Client: What is the target?

Consultant: A PEP-CTERM sorting domain-containing protein from Rhodocyclus, possibly just one domain of it.

Client: Here is its sequence: MKFAHSLIAVALSAAALSAHADSVTPLTTPDWNTFYFADAGSHWLDDFAANAPGNLSFSLSLSGPAWLKVTDLGTTGDVFEVFDNGRSLGLTSAPQLANTQDIGIDFDAAFASRDWSHGQWLLGAGTHVITGLVSRSPVGAGIGGLQVTAVPEPDAYALLLAGLGLLGWAARRRAVRGESVHA

And the starting 71-residue minibinder: SEEEEIMEELFEELEEALENRGSMDGDEFYKKLMKIVVKMILNTKNPEEKEKFEKLYIEITKAYFEYLKSQ

Co-folded model of the target and the binder:
Amino acid sequence: MKFAHSLIAVALSAAALSAHADSVTPLTTPDWNTFYFADAGSHWLDDFAANAPGNLSFSLSLSGPAWLKVTDLGTTGDVFEVFDNGRSLGLTSAPQLANTQDIGIDFDAAFASRDWSHGQWLLGAGTHVITGLVSRSPVGAGIGGLQVTAVPEPDAYALLLAGLGLLGWAARRRAVRGESVHA
Amino acid sequence: SEEEEIMEELFEELEEALENRGSMDGDEFYKKLMKIVVKMILNTKNPEEKEKFEKLYIEITKAYFEYLKSQ
Repeated sequence: MKFAHSLIAVALSAAALSAHADSVTPLTTPDWNTFYFADAGSHWLDDFAANAPGNLSFSLSLSGPAWLKVTDLGTTGDVFEVFDNGRSLGLTSAPQLANTQDIGIDFDAAFASRDWSHGQWLLGAGTHVITGLVSRSPVGAGIGGLQVTAVPEPDAYALLLAGLGLLGWAARRRAVRGESVHA
Repeated sequence: SEEEEIMEELFEELEEALENRGSMDGDEFYKKLMKIVVKMILNTKNPEEKEKFEKLYIEITKAYFEYLKSQ
């Protein structure tokens, strides 16, 4: 009895020691960043633990708005739920179930194709931690990518002048037509 | 190192899958190859070798789709 309990405790401890911690990697812009995944229901995997991989997070800080793009690669049929700071942005698009094109390792081509699941979301300024949950994985293994590119901010002065011009134009139309301005 | 031991085990798994190809259907066979190669990618720190395994994964995906077309 004592030896059986000790063996169970040792086995559980060994299993716990084989577990790998989650990792956070800086997301590089504007390049595509690669992630890997396994079965549906798991998260995107870190690069360093095949036996007991941890979850991979991508971190970045933005000074202004940016586009986040996510795409499947390789076999079609994979779908991801994408998270920003733990909040779901939604699912990547419905994929085609049969792939007839050879694009190699080309994330731009995969993102532009209806064959591979992909998605695009606007991120605001601030700190972001991006993660993904595998919603579908027909093969149970694969490669995907994500990219963040800054959205050029319009000249605030030009936007102010355009807004004032539109208000002025609208006021003149109302004055010419004899319309009253409400509240 | 643990990484060398893991990679040796993965190469053994790959070799075993190739030897046992006749005991699996084609769909099962190609999925197994892709799973093994993704694990190899995850366990490779050398960027040049990682890229070689990523290209191998892509070649296996091509072979899998050719198999599917032939069914």

Where is the site?

Consultant: On strands bearing the target's Tyr36 and Ile143, and on neighbouring loops, met mainly by the binder's second and third helices. All structures and binding effects here are computed from models, not measured.

Client: True or false: Lys50→Arg, in helix 3, would outperform the starting design.

Consultant: False, it is predicted to underperform. Lysine grazes the target's Tyr36 and Asp47, while arginine grazes only Tyr36, so keeping the charge apparently isn't enough. The start remains the running best.

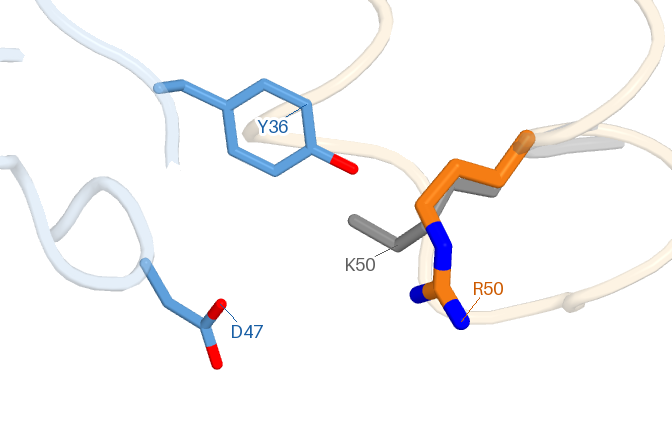
Lys50→Arg near Tyr36 and Asp47, with the old side chain gray, the new orange and target residues blue. Here and below, any dashes link polar atoms that lie close in one sampled model; some don't hold up in repeat predictions, and the text doesn't count them.

Client: Any binding penalty from Tyr57→Phe, in helix 3?

Consultant: None predicted, and no real bonus either. The ring still rests against the target's Gly142 and Ile143, though it leaves Gly74. The hydroxyl seems dispensable here, but tyrosine stays.

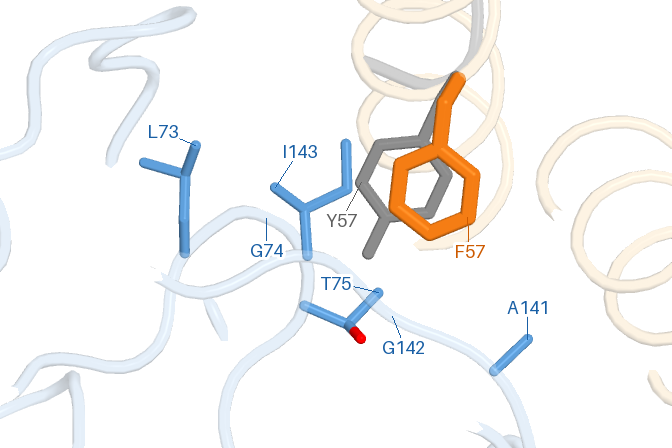
Tyr57→Phe with Gly74, Gly142 and Ile143.

Client: With Leu42→Trp in helix 2 and Lys55→Met in helix 3, would the binder hold more firmly?

Consultant: No, far less firmly, by prediction. Leucine fits against the target's Tyr36, Leu45 and Asp47; tryptophan trades Asp47 for Ala38. Methionine settles against the target's Ile105, which lysine only brushes, but the binder's Tyr57 and Ile58 lose some packing. Tryptophan's bulk may disturb the fit, though neither swap is tested alone.

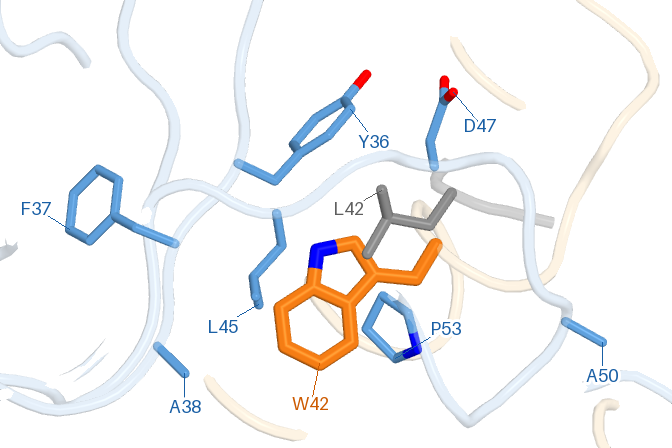
Leu42→Trp among Tyr36, Ala38, Leu45 and Asp47.

Client: Before I order Leu42→Phe with Glu54→Val, does the pair hurt binding?

Consultant: Yes, predicted binding suffers badly, and no reliable bound arrangement emerges. In the running best, helix 3's Glu54 hydrogen-bonds to the target's Tyr36, which valine's side chain cannot do. Either that or the ring at 42 could be responsible.

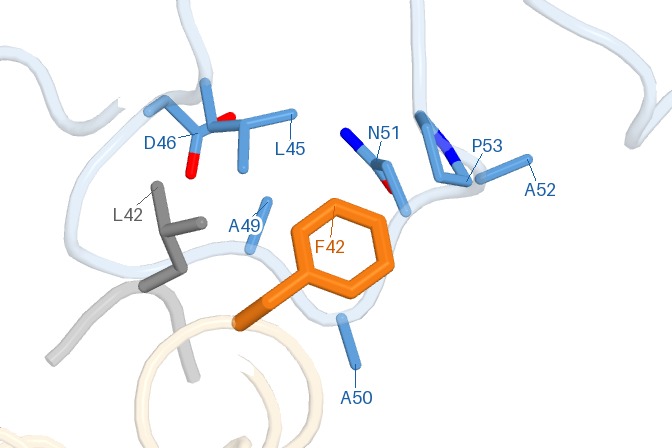
Leu42→Phe with Leu45, Asp46 and Pro53.

Client: For my report, what is the expected effect of Phe65→Asn, in helix 3?

Consultant: It is expected to enhance binding. Phenylalanine leans on the target's Thr75 and Asn99, whereas asparagine hydrogen-bonds to Asn99 and its backbone. The binder's Lys69 also bonds to that backbone, although its Lys62 loses a salt bridge to the target's Asp102. An amide seems to suit this polar loop, and the variant becomes the running best.

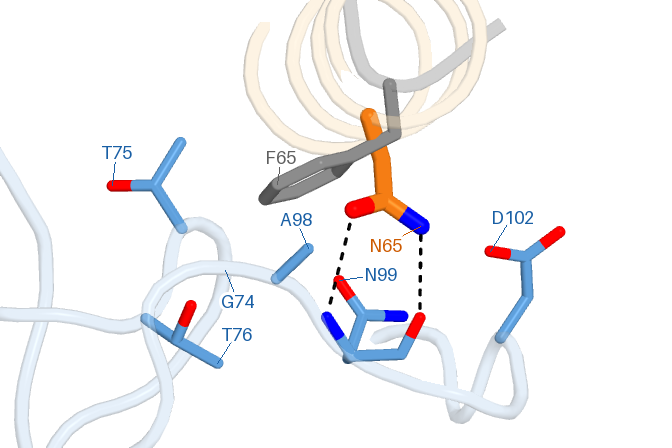
Phe65→Asn beside Thr75, Asn99 and Asp102.

Client: Is binding gained or reduced with Lys35→Leu in helix 2 plus Thr44→Lys in the following loop?

Consultant: Reduced, in the model. Lys35 lies along the target's Gly140 and Ala141; the shorter leucine reaches only Ala141. Position 44 makes no lasting contact either way. The binder's Lys62 regains its salt bridge, but hydrogen bonding to the target's Asn99 thins out. Blame can't be divided between the swaps.

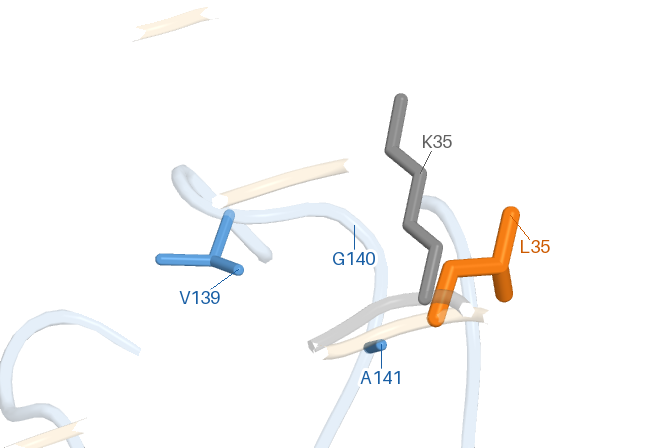
Lys35→Leu over Val139, Gly140 and Ala141.

Client: True or false: Ile58→Phe, in helix 3, would beat the running best.

Consultant: False, it is predicted to fall short. Phenylalanine keeps isoleucine's contacts with the target's Leu73, Gly104 and Ile105, and adds Gly74 and Ile143. But the binder's Glu54 loses Ile143, and its Tyr57 and Thr61 lose Gly74. The ring probably crowds out its neighbours.

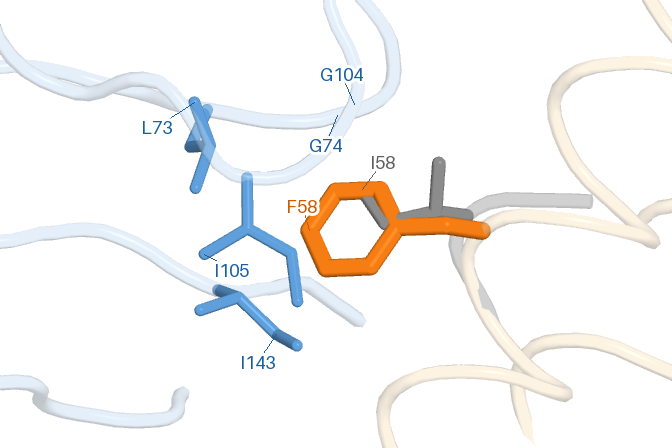
Ile58→Phe among Leu73, Gly74, Gly104, Ile105 and Ile143.

Client: Any penalty from Ala63→Gly with Asn65→Phe, both in helix 3?

Consultant: Yes, a predicted penalty. Phenylalanine touches the target's Thr75 and Ala98 but gives up the hydrogen bonds to Asn99, consistent with the earlier preference for asparagine. Position 63 has no stable target contact, though glycine could loosen the helix.

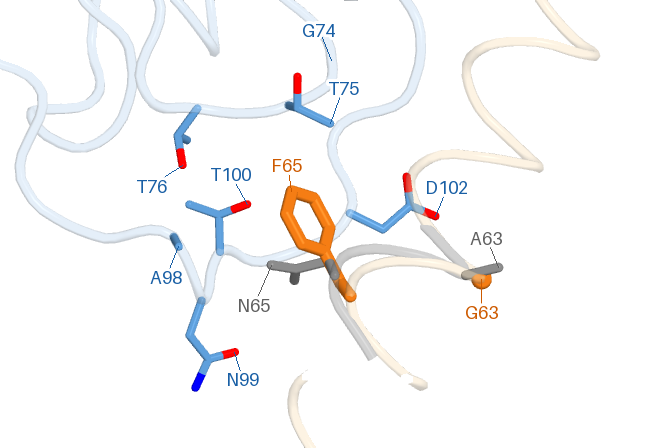
Asn65→Phe and Ala63→Gly, with Thr75, Ala98 and Asn99.

Client: Would Lys50→Arg together with Tyr57→Arg give a firmer hold?

Consultant: No, a much weaker one is predicted, with no trustworthy placement of the binder. Arg50 is already unfavourable alone in the starting design. Arg57 replaces a flat ring with a flexible, charged chain beside the target's glycines and Ile143, plausibly adding to the damage.

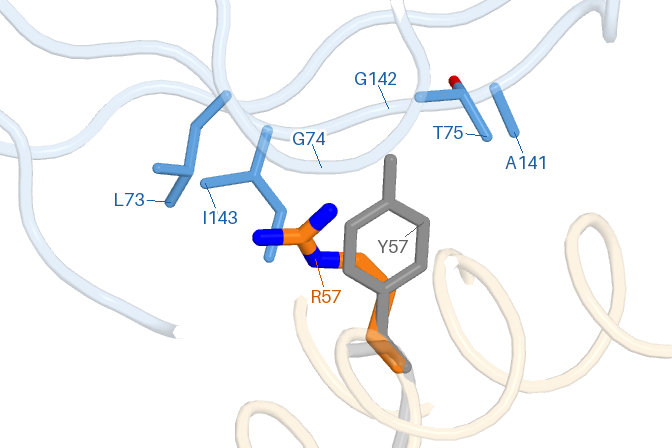
Tyr57→Arg laid onto the earlier design's pose, near Gly74, Gly142 and Ile143.

Client: Before Lys55→Glu with Asn65→Thr goes on the order sheet, does it hurt?

Consultant: Yes, modelled binding suffers. Position 55 still only skims the target's Ile105. Threonine touches the target's Asn99 without hydrogen-bonding, and the binder's Lys69 loses its bond there too. Threonine may be too short, but the charge reversal at 55 could also matter.

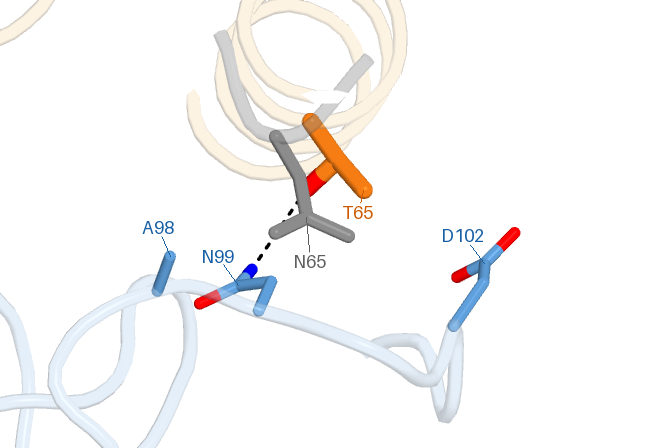
Asn65→Thr beside Ala98, Asn99 and Asp102.

Client: Briefly, what should I expect from Asn43→Ser in helix 2 and Thr61→Val in helix 3?

Consultant: Enhanced binding is expected, so both carry into the running best. Serine just reaches the target's Ala50, where asparagine has no steady partner. Valine covers the target's Gly74 and Thr75 as threonine does, perhaps without the cost of burying a hydroxyl. Some contacts vanish, including a hydrogen bond from the binder's Asn65, so the contacts don't explain the gain or assign credit.

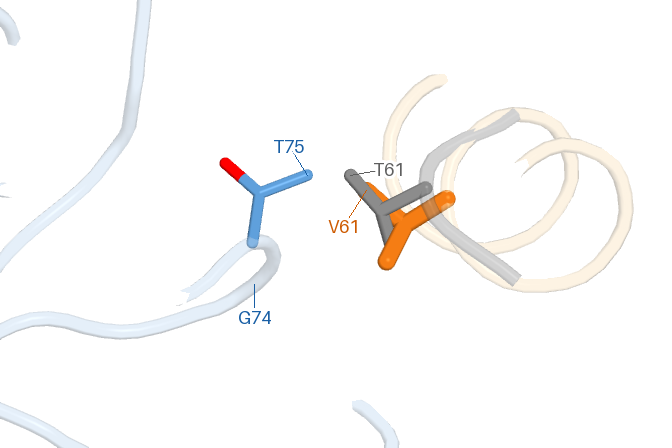
Thr61→Val against Gly74 and Thr75.

Client: Is binding gained or reduced with Lys35→His and Leu42→Phe?

Consultant: Sharply reduced, by prediction, and the model finds no convincing complex. Histidine may not reproduce lysine's reach along the target's Gly140 and Ala141. Every variant with a ring at 42 fares very poorly, suggesting limited room, although each carries another swap.

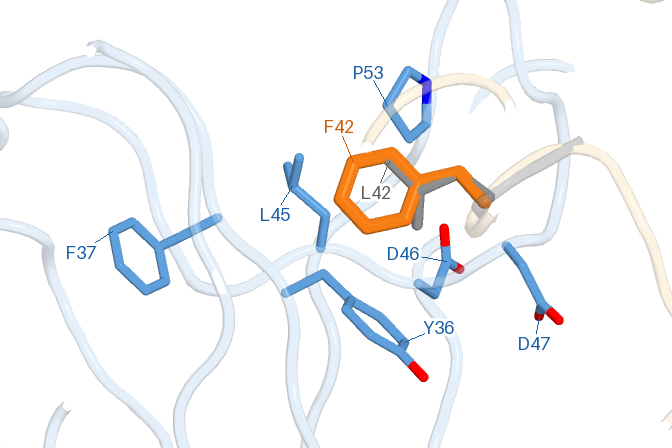
Leu42→Phe laid onto the earlier design's pose, near Tyr36, Leu45 and Asp47.

Client: True or false: Ser23→Asn in helix 1 with Met34→Leu in helix 2 would outperform the running best.

Consultant: True, according to the prediction, and both are kept. Position 23 makes no steady target contact. Leucine keeps methionine's hold on the target's Val139 but releases Thr75, whose backbone now hydrogen-bonds to the binder's Tyr57. The binder's Lys45 also gains packing and a backbone hydrogen bond with the target's Phe48. The more compact leucine may let the helices settle, though its effect isn't isolated.

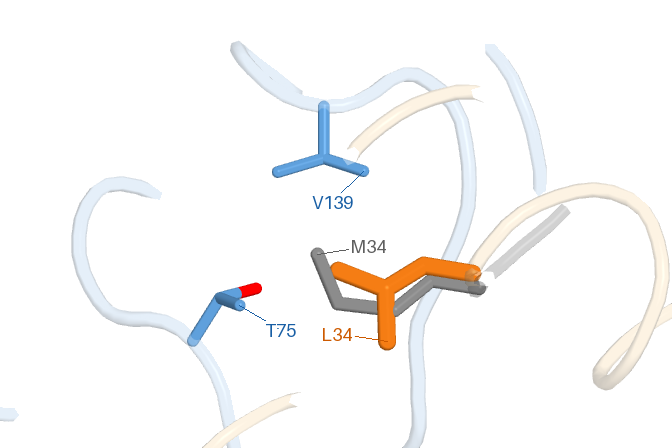
Met34→Leu beside Thr75 and Val139.

Client: Any penalty from Leu34→Gly?

Consultant: Yes, a large predicted one. Glycine loses the target's Val139 and only grazes Ala141, while the binder's Lys45 lets go of the target's Asp47 and Phe48. Removing the side chain probably leaves a gap and weakens the helix.

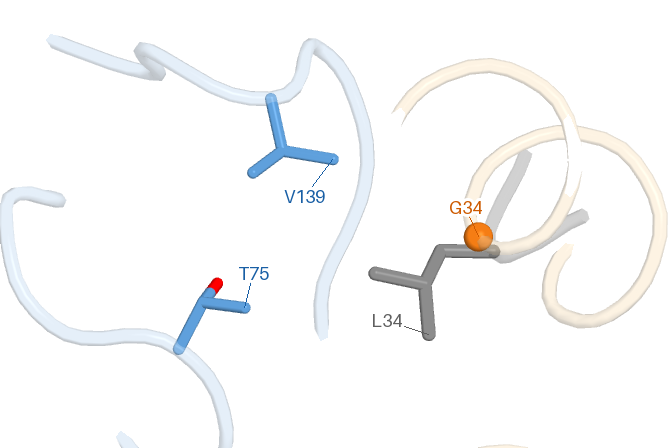
Leu34→Gly with Thr75 and Val139.

Client: Would Val61→Arg hold the target more firmly?

Consultant: No, far less firmly, the model predicts. Arginine keeps valine's contacts with the target's Gly74 and Thr75, adding a hydrogen bond to Gly74's backbone and a salt bridge to Asp102. Yet the binder shifts, and its Lys45 loses contact with the target's Asp47 and its bond to Phe48. Arginine seems too large for this spot.

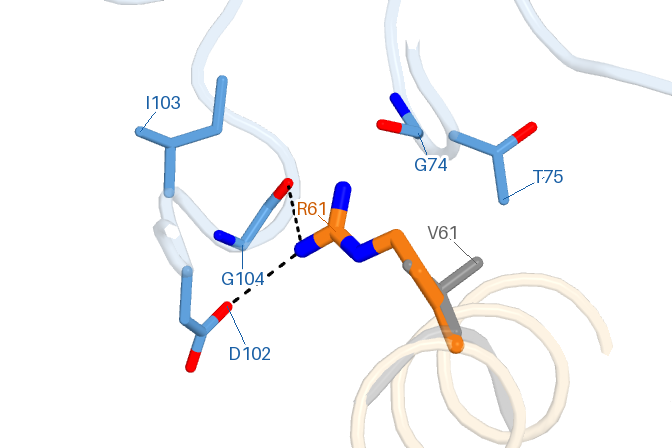
Val61→Arg near Gly74, Thr75 and Asp102.

Client: Which design comes out best overall?

Consultant: The one combining Ser23→Asn, Met34→Leu, Asn43→Ser, Thr61→Val and Phe65→Asn. It is predicted to bind far better than the start, with a confidently modelled interface.

Its sequence: SEEEEIMEELFEELEEALENRGNMDGDEFYKKLLKIVVKMILSTKNPEEKEKFEKLYIEIVKAYNEYLKSQ

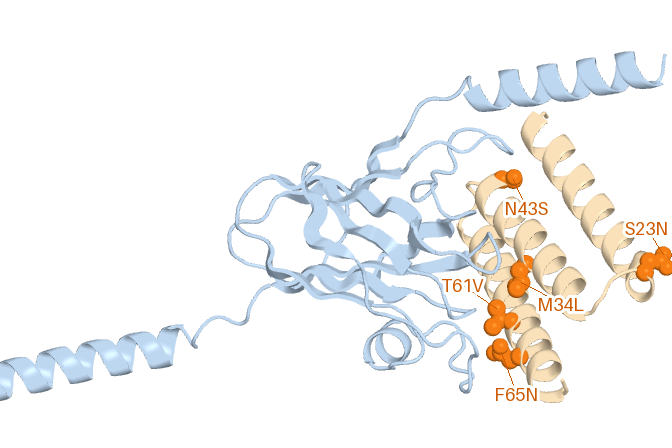
The final complex, target pale blue and binder pale orange, with side chains that differ from the start as orange spheres.

Client: So what does this target want from a binder?

Consultant: The predictions favor moderately sized aliphatic side chains in the centre: Leu34 on the target's Val139, Val38 on Ala141 and Gly142, Leu42 on Tyr36 and Leu45, Ile58 on Gly104 and Ile105, and Val61 on Gly74 and Thr75. Binder position 57 suits an aromatic ring, tyrosine or phenylalanine.

Around them, the best design keeps polar partners: Glu54 for the target's Tyr36, Lys45 for Phe48's backbone, Lys50 for Asp47 and Lys62 for Asp102. Lys35 lies along the target's Gly140 and Ala141. Asparagine is favored at 65, beside the target's Asn99, though the final model shows only packing there.

The predictions disfavor glycine at 34, phenylalanine at 58 and arginine at 50 or 61. From paired swaps, and so less certainly, they also disfavor rings at 42 and arginine at 57. Extra contacts from a bigger side chain seem not to pay when they displace other parts of the binder.